Student: The target is the ethyl tert-butyl ether degradation protein EthD from Sordariales, possibly just one domain of it: MASDTLTFLYPNDSQAGYDMDYLIDKHMPMIQSRWNRSGLTSWAVTNFTPDPEGMPPVYAFAANLIWDKKESLSEALGGGDLDSIVNDMTDFNKKKPIILVGDTVGKTL
The starting binder is a nanobody: EVQLVESGGGLVQAGGSLRLSCAASGSISRILAMGWYRQAPGKQRVVVASILSDGTTGYSNSVKGRFTISRDNAKNTVYLQMNSLKPEDTAVYYCWLFLYDGFLYWGQGTQVTVSS
How does it sit?

Tutor: Every structure and binding effect here is a computed prediction, not a measurement. Numbering runs sequentially along each chain, not by an antibody scheme. The binder's CDR2 lies against the target helix around S74. CDR3 covers target L82 and V86 and forms a backbone hydrogen bond with the strand at I99, while CDR1 touches target I99 and V101.

Student: Binder F98, in CDR3, packs against target L82, V86 and I99. Is the F98S mutant worse at binding than the incumbent, our best design so far?

Tutor: Yes, it is predicted to be worse, with no reliable pose. Serine probably leaves that hydrophobic patch uncovered.

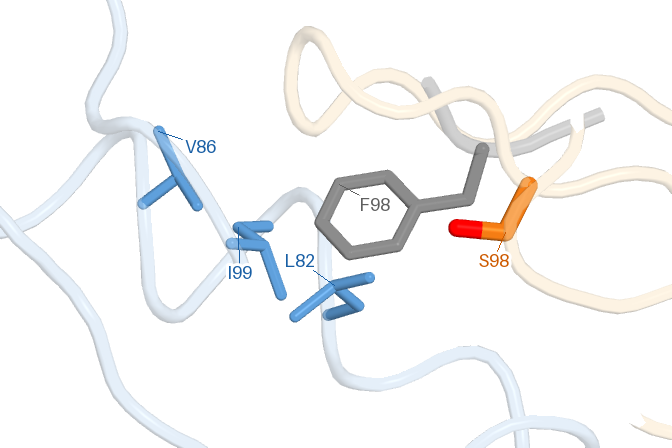
F98S beside target L82, V86 and I99, with the old side chain gray, the new one orange and target residues blue. Each close-up shows one of several predicted models, with close polar atoms joined by dashes; the text follows the consensus of the predictions, so the two can differ.

Student: L104, in CDR3, rests on target L82, D83 and V86. With L104T, would binding suffer?

Tutor: Yes, predicted binding suffers, and the placement is uncertain. Threonine may be too short and polar to replace leucine against this helix.

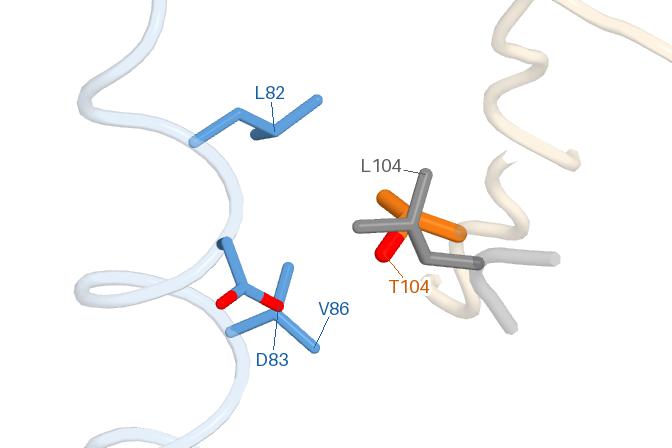
L104T with target L82, D83 and V86.

Student: D101, in CDR3, only grazes target K96 and P97. Which way would D101I move binding?

Tutor: Downward, most likely, with no convincing pose. Losing a negative charge near the target's lysine could be the cost.

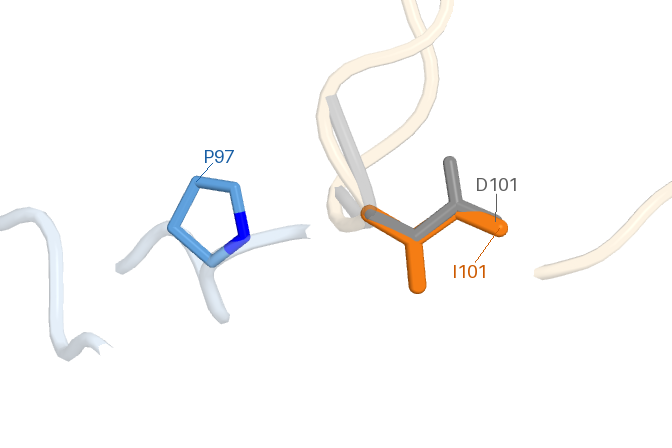
D101I near target P97.

Student: D54, in CDR2, hydrogen-bonds to target S3 but lies near the like-charged target D103. Is D54E worse?

Tutor: No, it is predicted to be about equivalent, though its pose is doubtful. Glutamate keeps the charge, so any repulsion may remain. The incumbent stays.

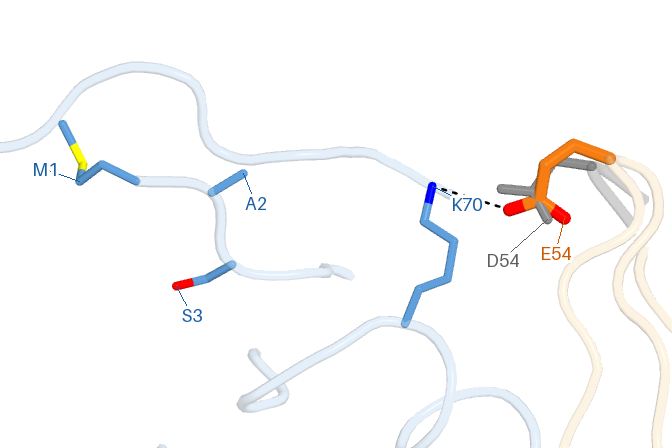
D54E with target M1, A2, S3 and K70.

Student: L99, in CDR3, just brushes target I99. Would binding suffer with L99H?

Tutor: Yes, it is expected to, and no dependable pose emerges. So slight an original contact doesn't explain the loss.

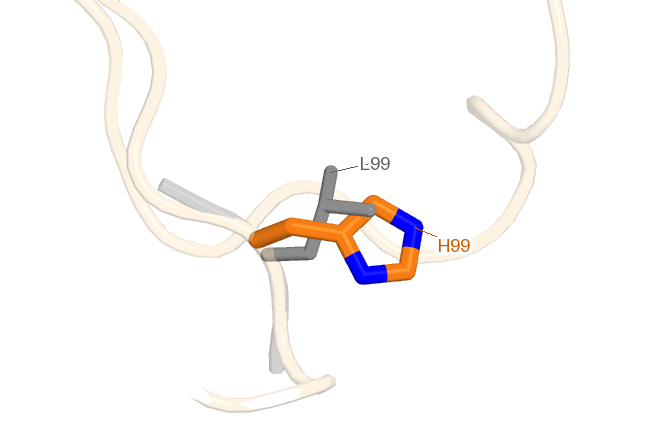
L99H, with no target residue close enough to draw.

Student: L32, in CDR1, lies against target I99 and V101. Where would L32W take binding?

Tutor: Downward, by prediction, with the pose unresolved. Tryptophan is hydrophobic too, but perhaps too bulky here.

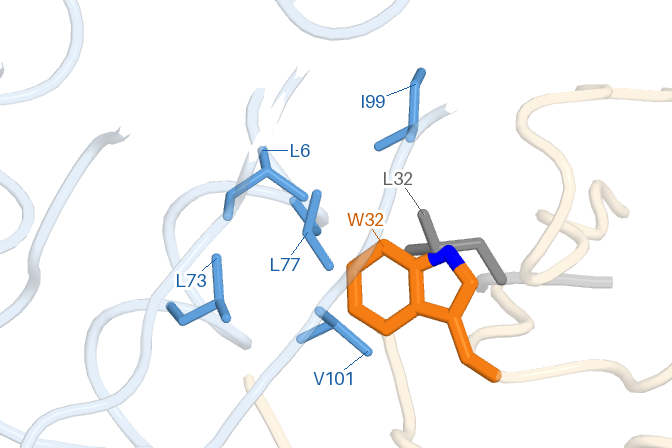
L32W among target L6, L73, L77, I99 and V101.

Student: Back to F98, over target L82, V86 and I99. Is F98L worse than the incumbent?

Tutor: Yes, it is modelled as worse and cannot be placed reliably. Since serine and leucine both lose, the patch seems to favor the ring's size and shape.

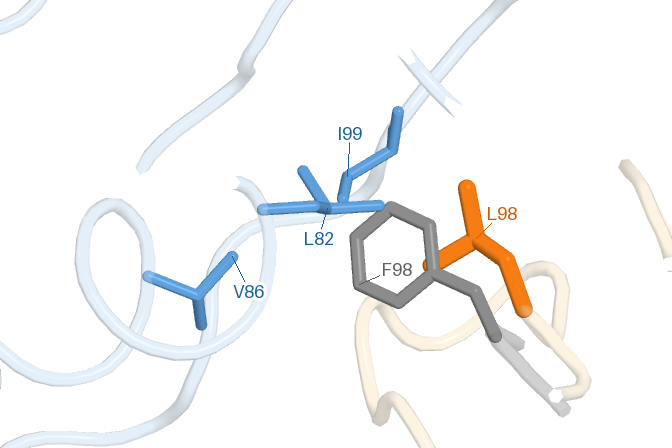
F98L with target L82, V86 and I99.

Student: L52, in CDR2, nestles against target L73, S74 and L77. Would L52A hurt binding?

Tutor: Yes, predicted binding falls, without a trustworthy pose. Alanine probably cannot reach the two target leucines.

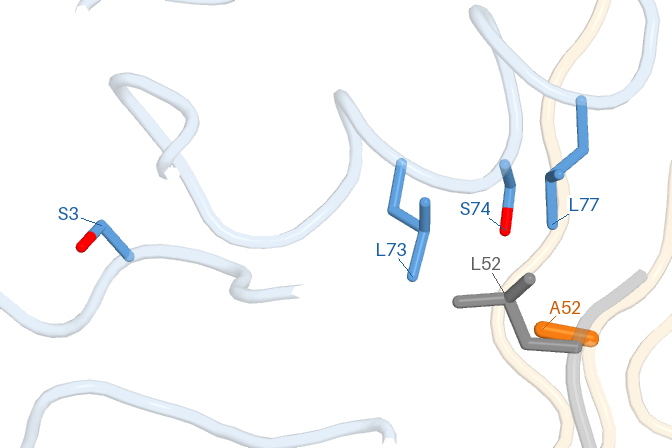
L52A with target S3, L73, S74 and L77.

Student: G102, in CDR3, lightly touches target V86, K96 and I99. Which direction does G102N send binding?

Tutor: Downward, most likely, and the arrangement is uncertain. The loop may need glycine's small size or backbone freedom.

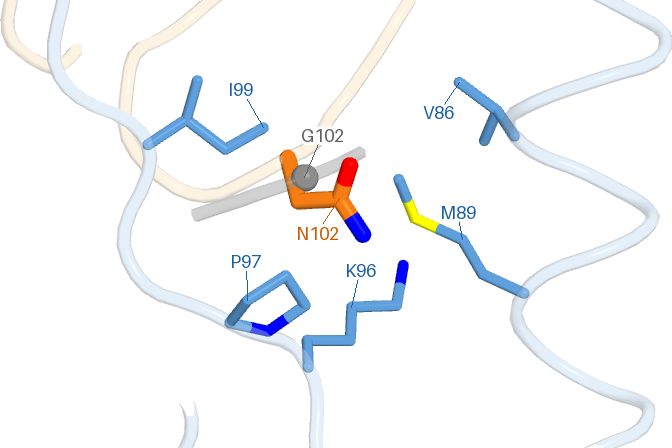
G102N with target V86, M89, K96, P97 and I99.

Student: S50, in CDR2, hydrogen-bonds with target S74. Is the S50Y mutant worse?

Tutor: Yes, in the prediction, which settles on no clear pose. A large ring may not fit where serine approaches the helix so closely.

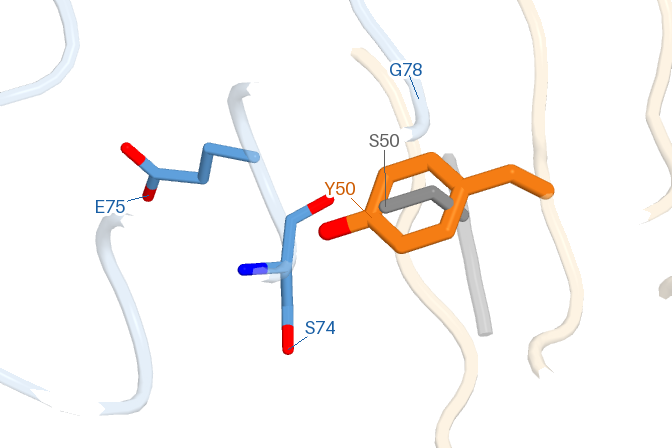
S50Y with target S74, E75 and G78.

Student: Again D101, at the fringe of target K96 and P97. Would binding suffer with D101M?

Tutor: Yes, computed binding drops, with no firm placement. Two different hydrophobic replacements lose, suggesting that aspartate's charge or polarity helps.

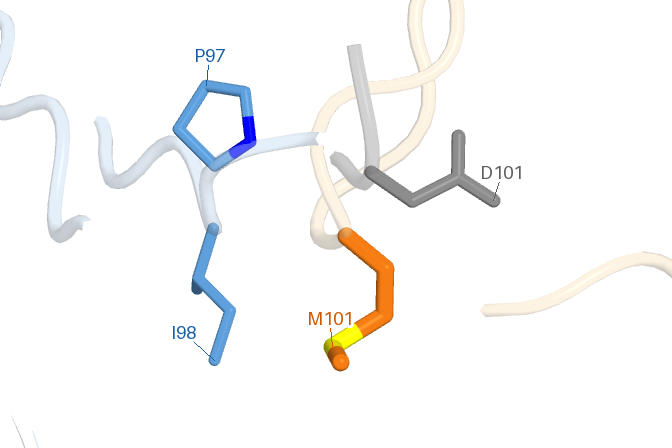
D101M near target P97 and I98.

Student: Y100, in CDR3, makes the backbone bond to target I99 and covers I99 and V101. Which way would Y100K move binding?

Tutor: Probably downward, and the pose is unreliable. Lysine could keep a backbone bond, so the likelier problem is swapping a ring for a charge on a hydrophobic strand.

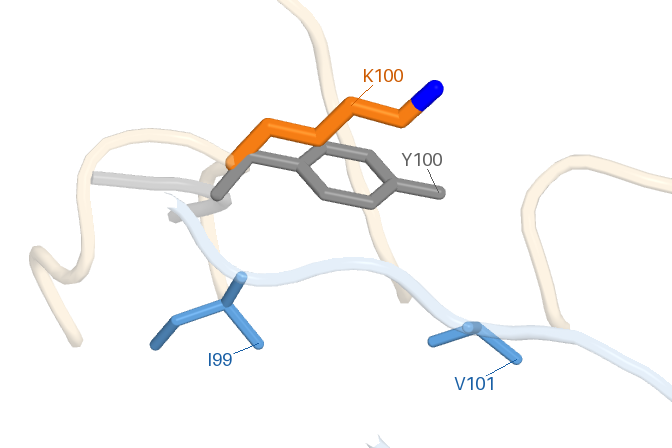
Y100K with target I99 and V101.

Student: Take G102 again, skimming target V86, K96 and I99. Is G102D worse?

Tutor: Yes, it is predicted to be worse and lacks a credible pose. Even a charge complementary to target K96 apparently cannot make up for losing glycine.

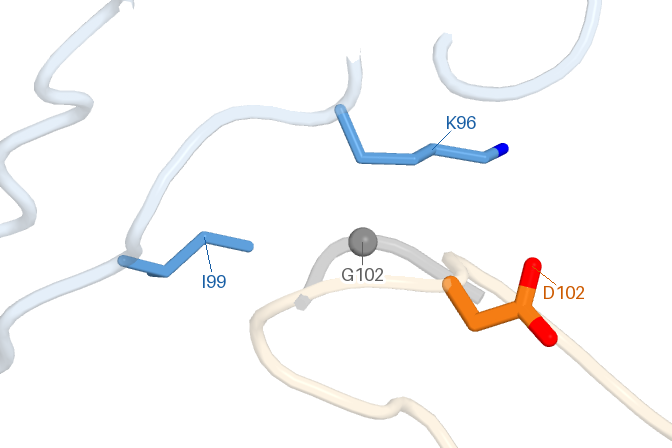
G102D laid onto the earlier design's pose, with target K96 and I99.

Student: G58, in CDR2, has a backbone hydrogen bond with target S74. Would G58Q harm binding?

Tutor: No, predicted binding actually improves, making this the incumbent. Q58 hydrogen-bonds to target S74 and packs against S74 and E75. Binder S50 loses its bonds to S74, but binder L32, T56 and D101 gain packing on target L77, S74 and K96, respectively. Glutamine's reach and polar tip seem to suit this polar stretch of helix.

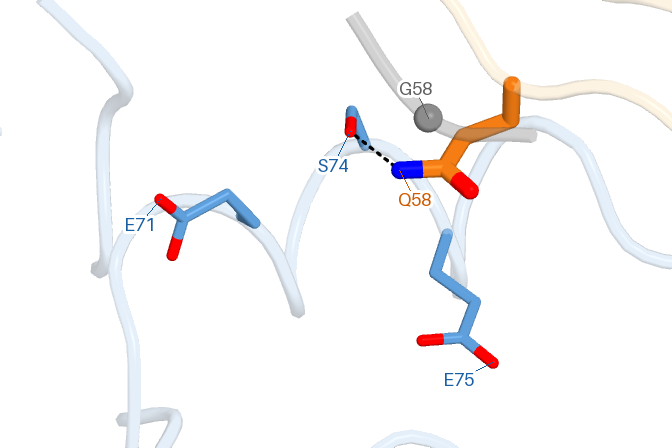
G58Q with target E71, S74 and E75.

Student: F103, in CDR3, leans on target K96. If the incumbent acquires F103Q, where does binding go?

Tutor: Upward, most likely, and the edit is carried forward. Q103 still leans on K96, so the contacts don't explain the gain. Perhaps a polar side chain is more comfortable beside that charged loop residue.

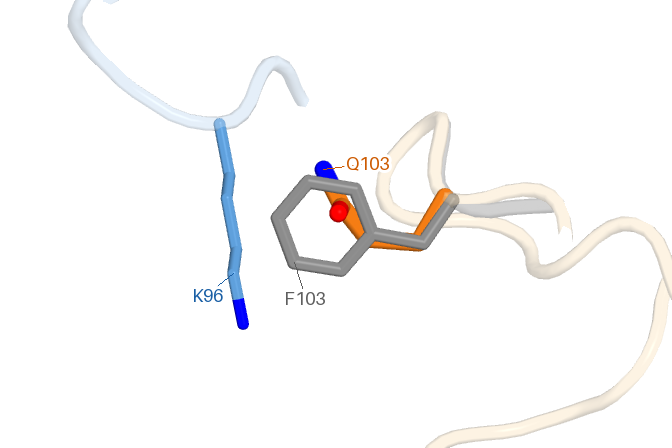
F103Q beside target K96.

Student: A33, in CDR1, hardly reaches target L77. Is the A33Q mutant worse?

Tutor: Yes, far worse by prediction, with no secure pose. There may be little room for a long polar side chain facing that leucine.

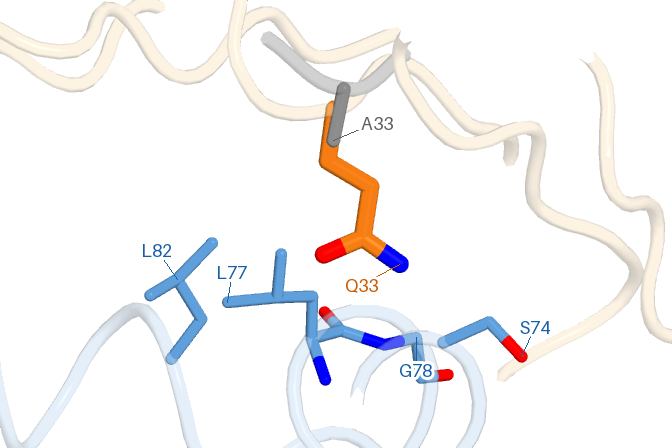
A33Q laid onto the earlier design's pose, with target S74, L77, G78 and L82.

Student: G102 now grazes target V86, P97 and I99. Would binding suffer with G102I?

Tutor: Yes, it is predicted to suffer badly. I102 packs against target F8, M89, P97 and I99, and binder V47 and W96 pick up target G78. But binder Y100 loses its backbone bond to I99, F98 loses its packing there, and Q103 leaves target K96. The added bulk seems to pry CDR3 off the strand, so new contacts need not mean a better design.

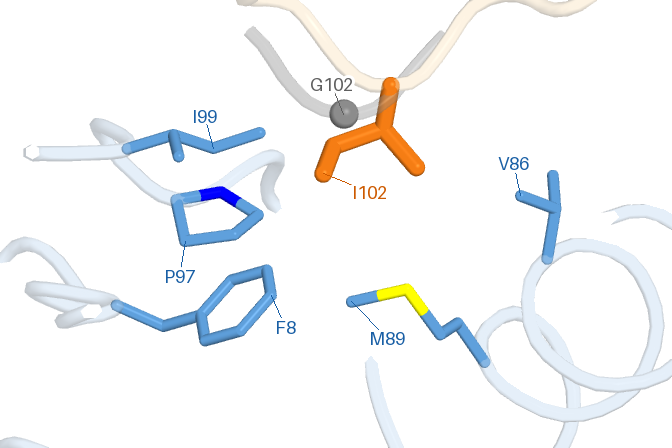
G102I with target F8, V86, M89, P97 and I99.

Student: T56, in CDR2, rests against target S74. Which direction would T56K take binding?

Tutor: Upward, the prediction says, giving a new incumbent. K56 packs on target E71 as well as S74, and its positive charge may suit that glutamate, although no salt bridge appears. CDR3 also changes partners: G102 and Q103 hydrogen-bond with target N93, while D101 and Q103 leave target K96, breaking a D101 salt bridge. Either region could account for the gain.

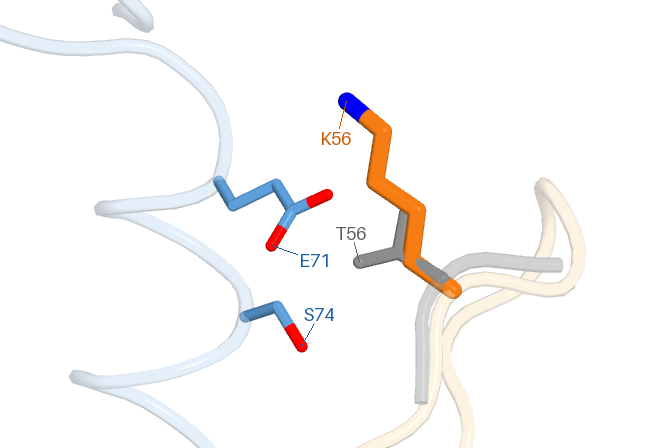
T56K with target E71 and S74.

Student: L99 still only brushes target I99. Is L99Y worse than the incumbent?

Tutor: No, it is predicted to be equivalent, so the incumbent stays. Y99 makes just as little contact. Binder G102 and Q103 give up target N93, while D101 and Q103 return to K96, restoring the salt bridge, apparently an even trade. The contacts don't reveal why tyrosine is tolerated and histidine isn't.

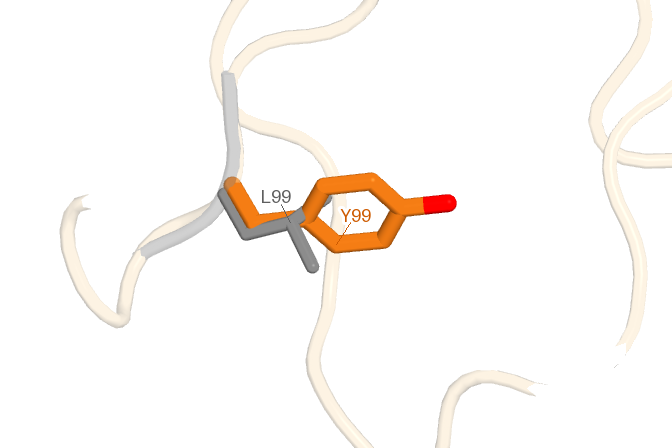
L99Y, with no target residue near enough to show.

Student: Which design is best overall?

Tutor: The one carrying G58Q, F103Q and T56K. It is predicted to bind far better than the start, with moderate confidence in its interface.
Its sequence is: EVQLVESGGGLVQAGGSLRLSCAASGSISRILAMGWYRQAPGKQRVVVASILSDGKTQYSNSVKGRFTISRDNAKNTVYLQMNSLKPEDTAVYYCWLFLYDGQLYWGQGTQVTVSS

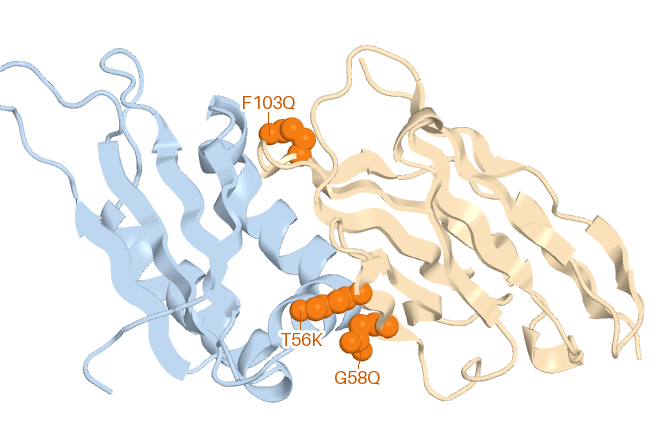
The final complex, with the target pale blue, the binder pale orange and the changed side chains as orange spheres.

Student: What does this target want from a binder?

Tutor: The predictions favor a hydrophobic core with polar edges. In the binder, keep aromatic F98 over target L82, V86 and I99, and Y100 along the strand at I99. Keep leucines at 32, 52 and 104, meeting target V101, the L73 and L77 patch, and V86, respectively. Binder W96 on target L82 and W106 bonded to target D83 also contribute contacts, though neither is tested by an edit.

At the edges, the predictions favor long polar side chains: binder K56 and Q58 along target E71, S74 and E75, and Q103 near target N93 or K96. They argue against shrinking the core residues, adding bulk at binder 32, 33 or 50, putting histidine at 99 or lysine at 100, making D101 hydrophobic, or replacing G102.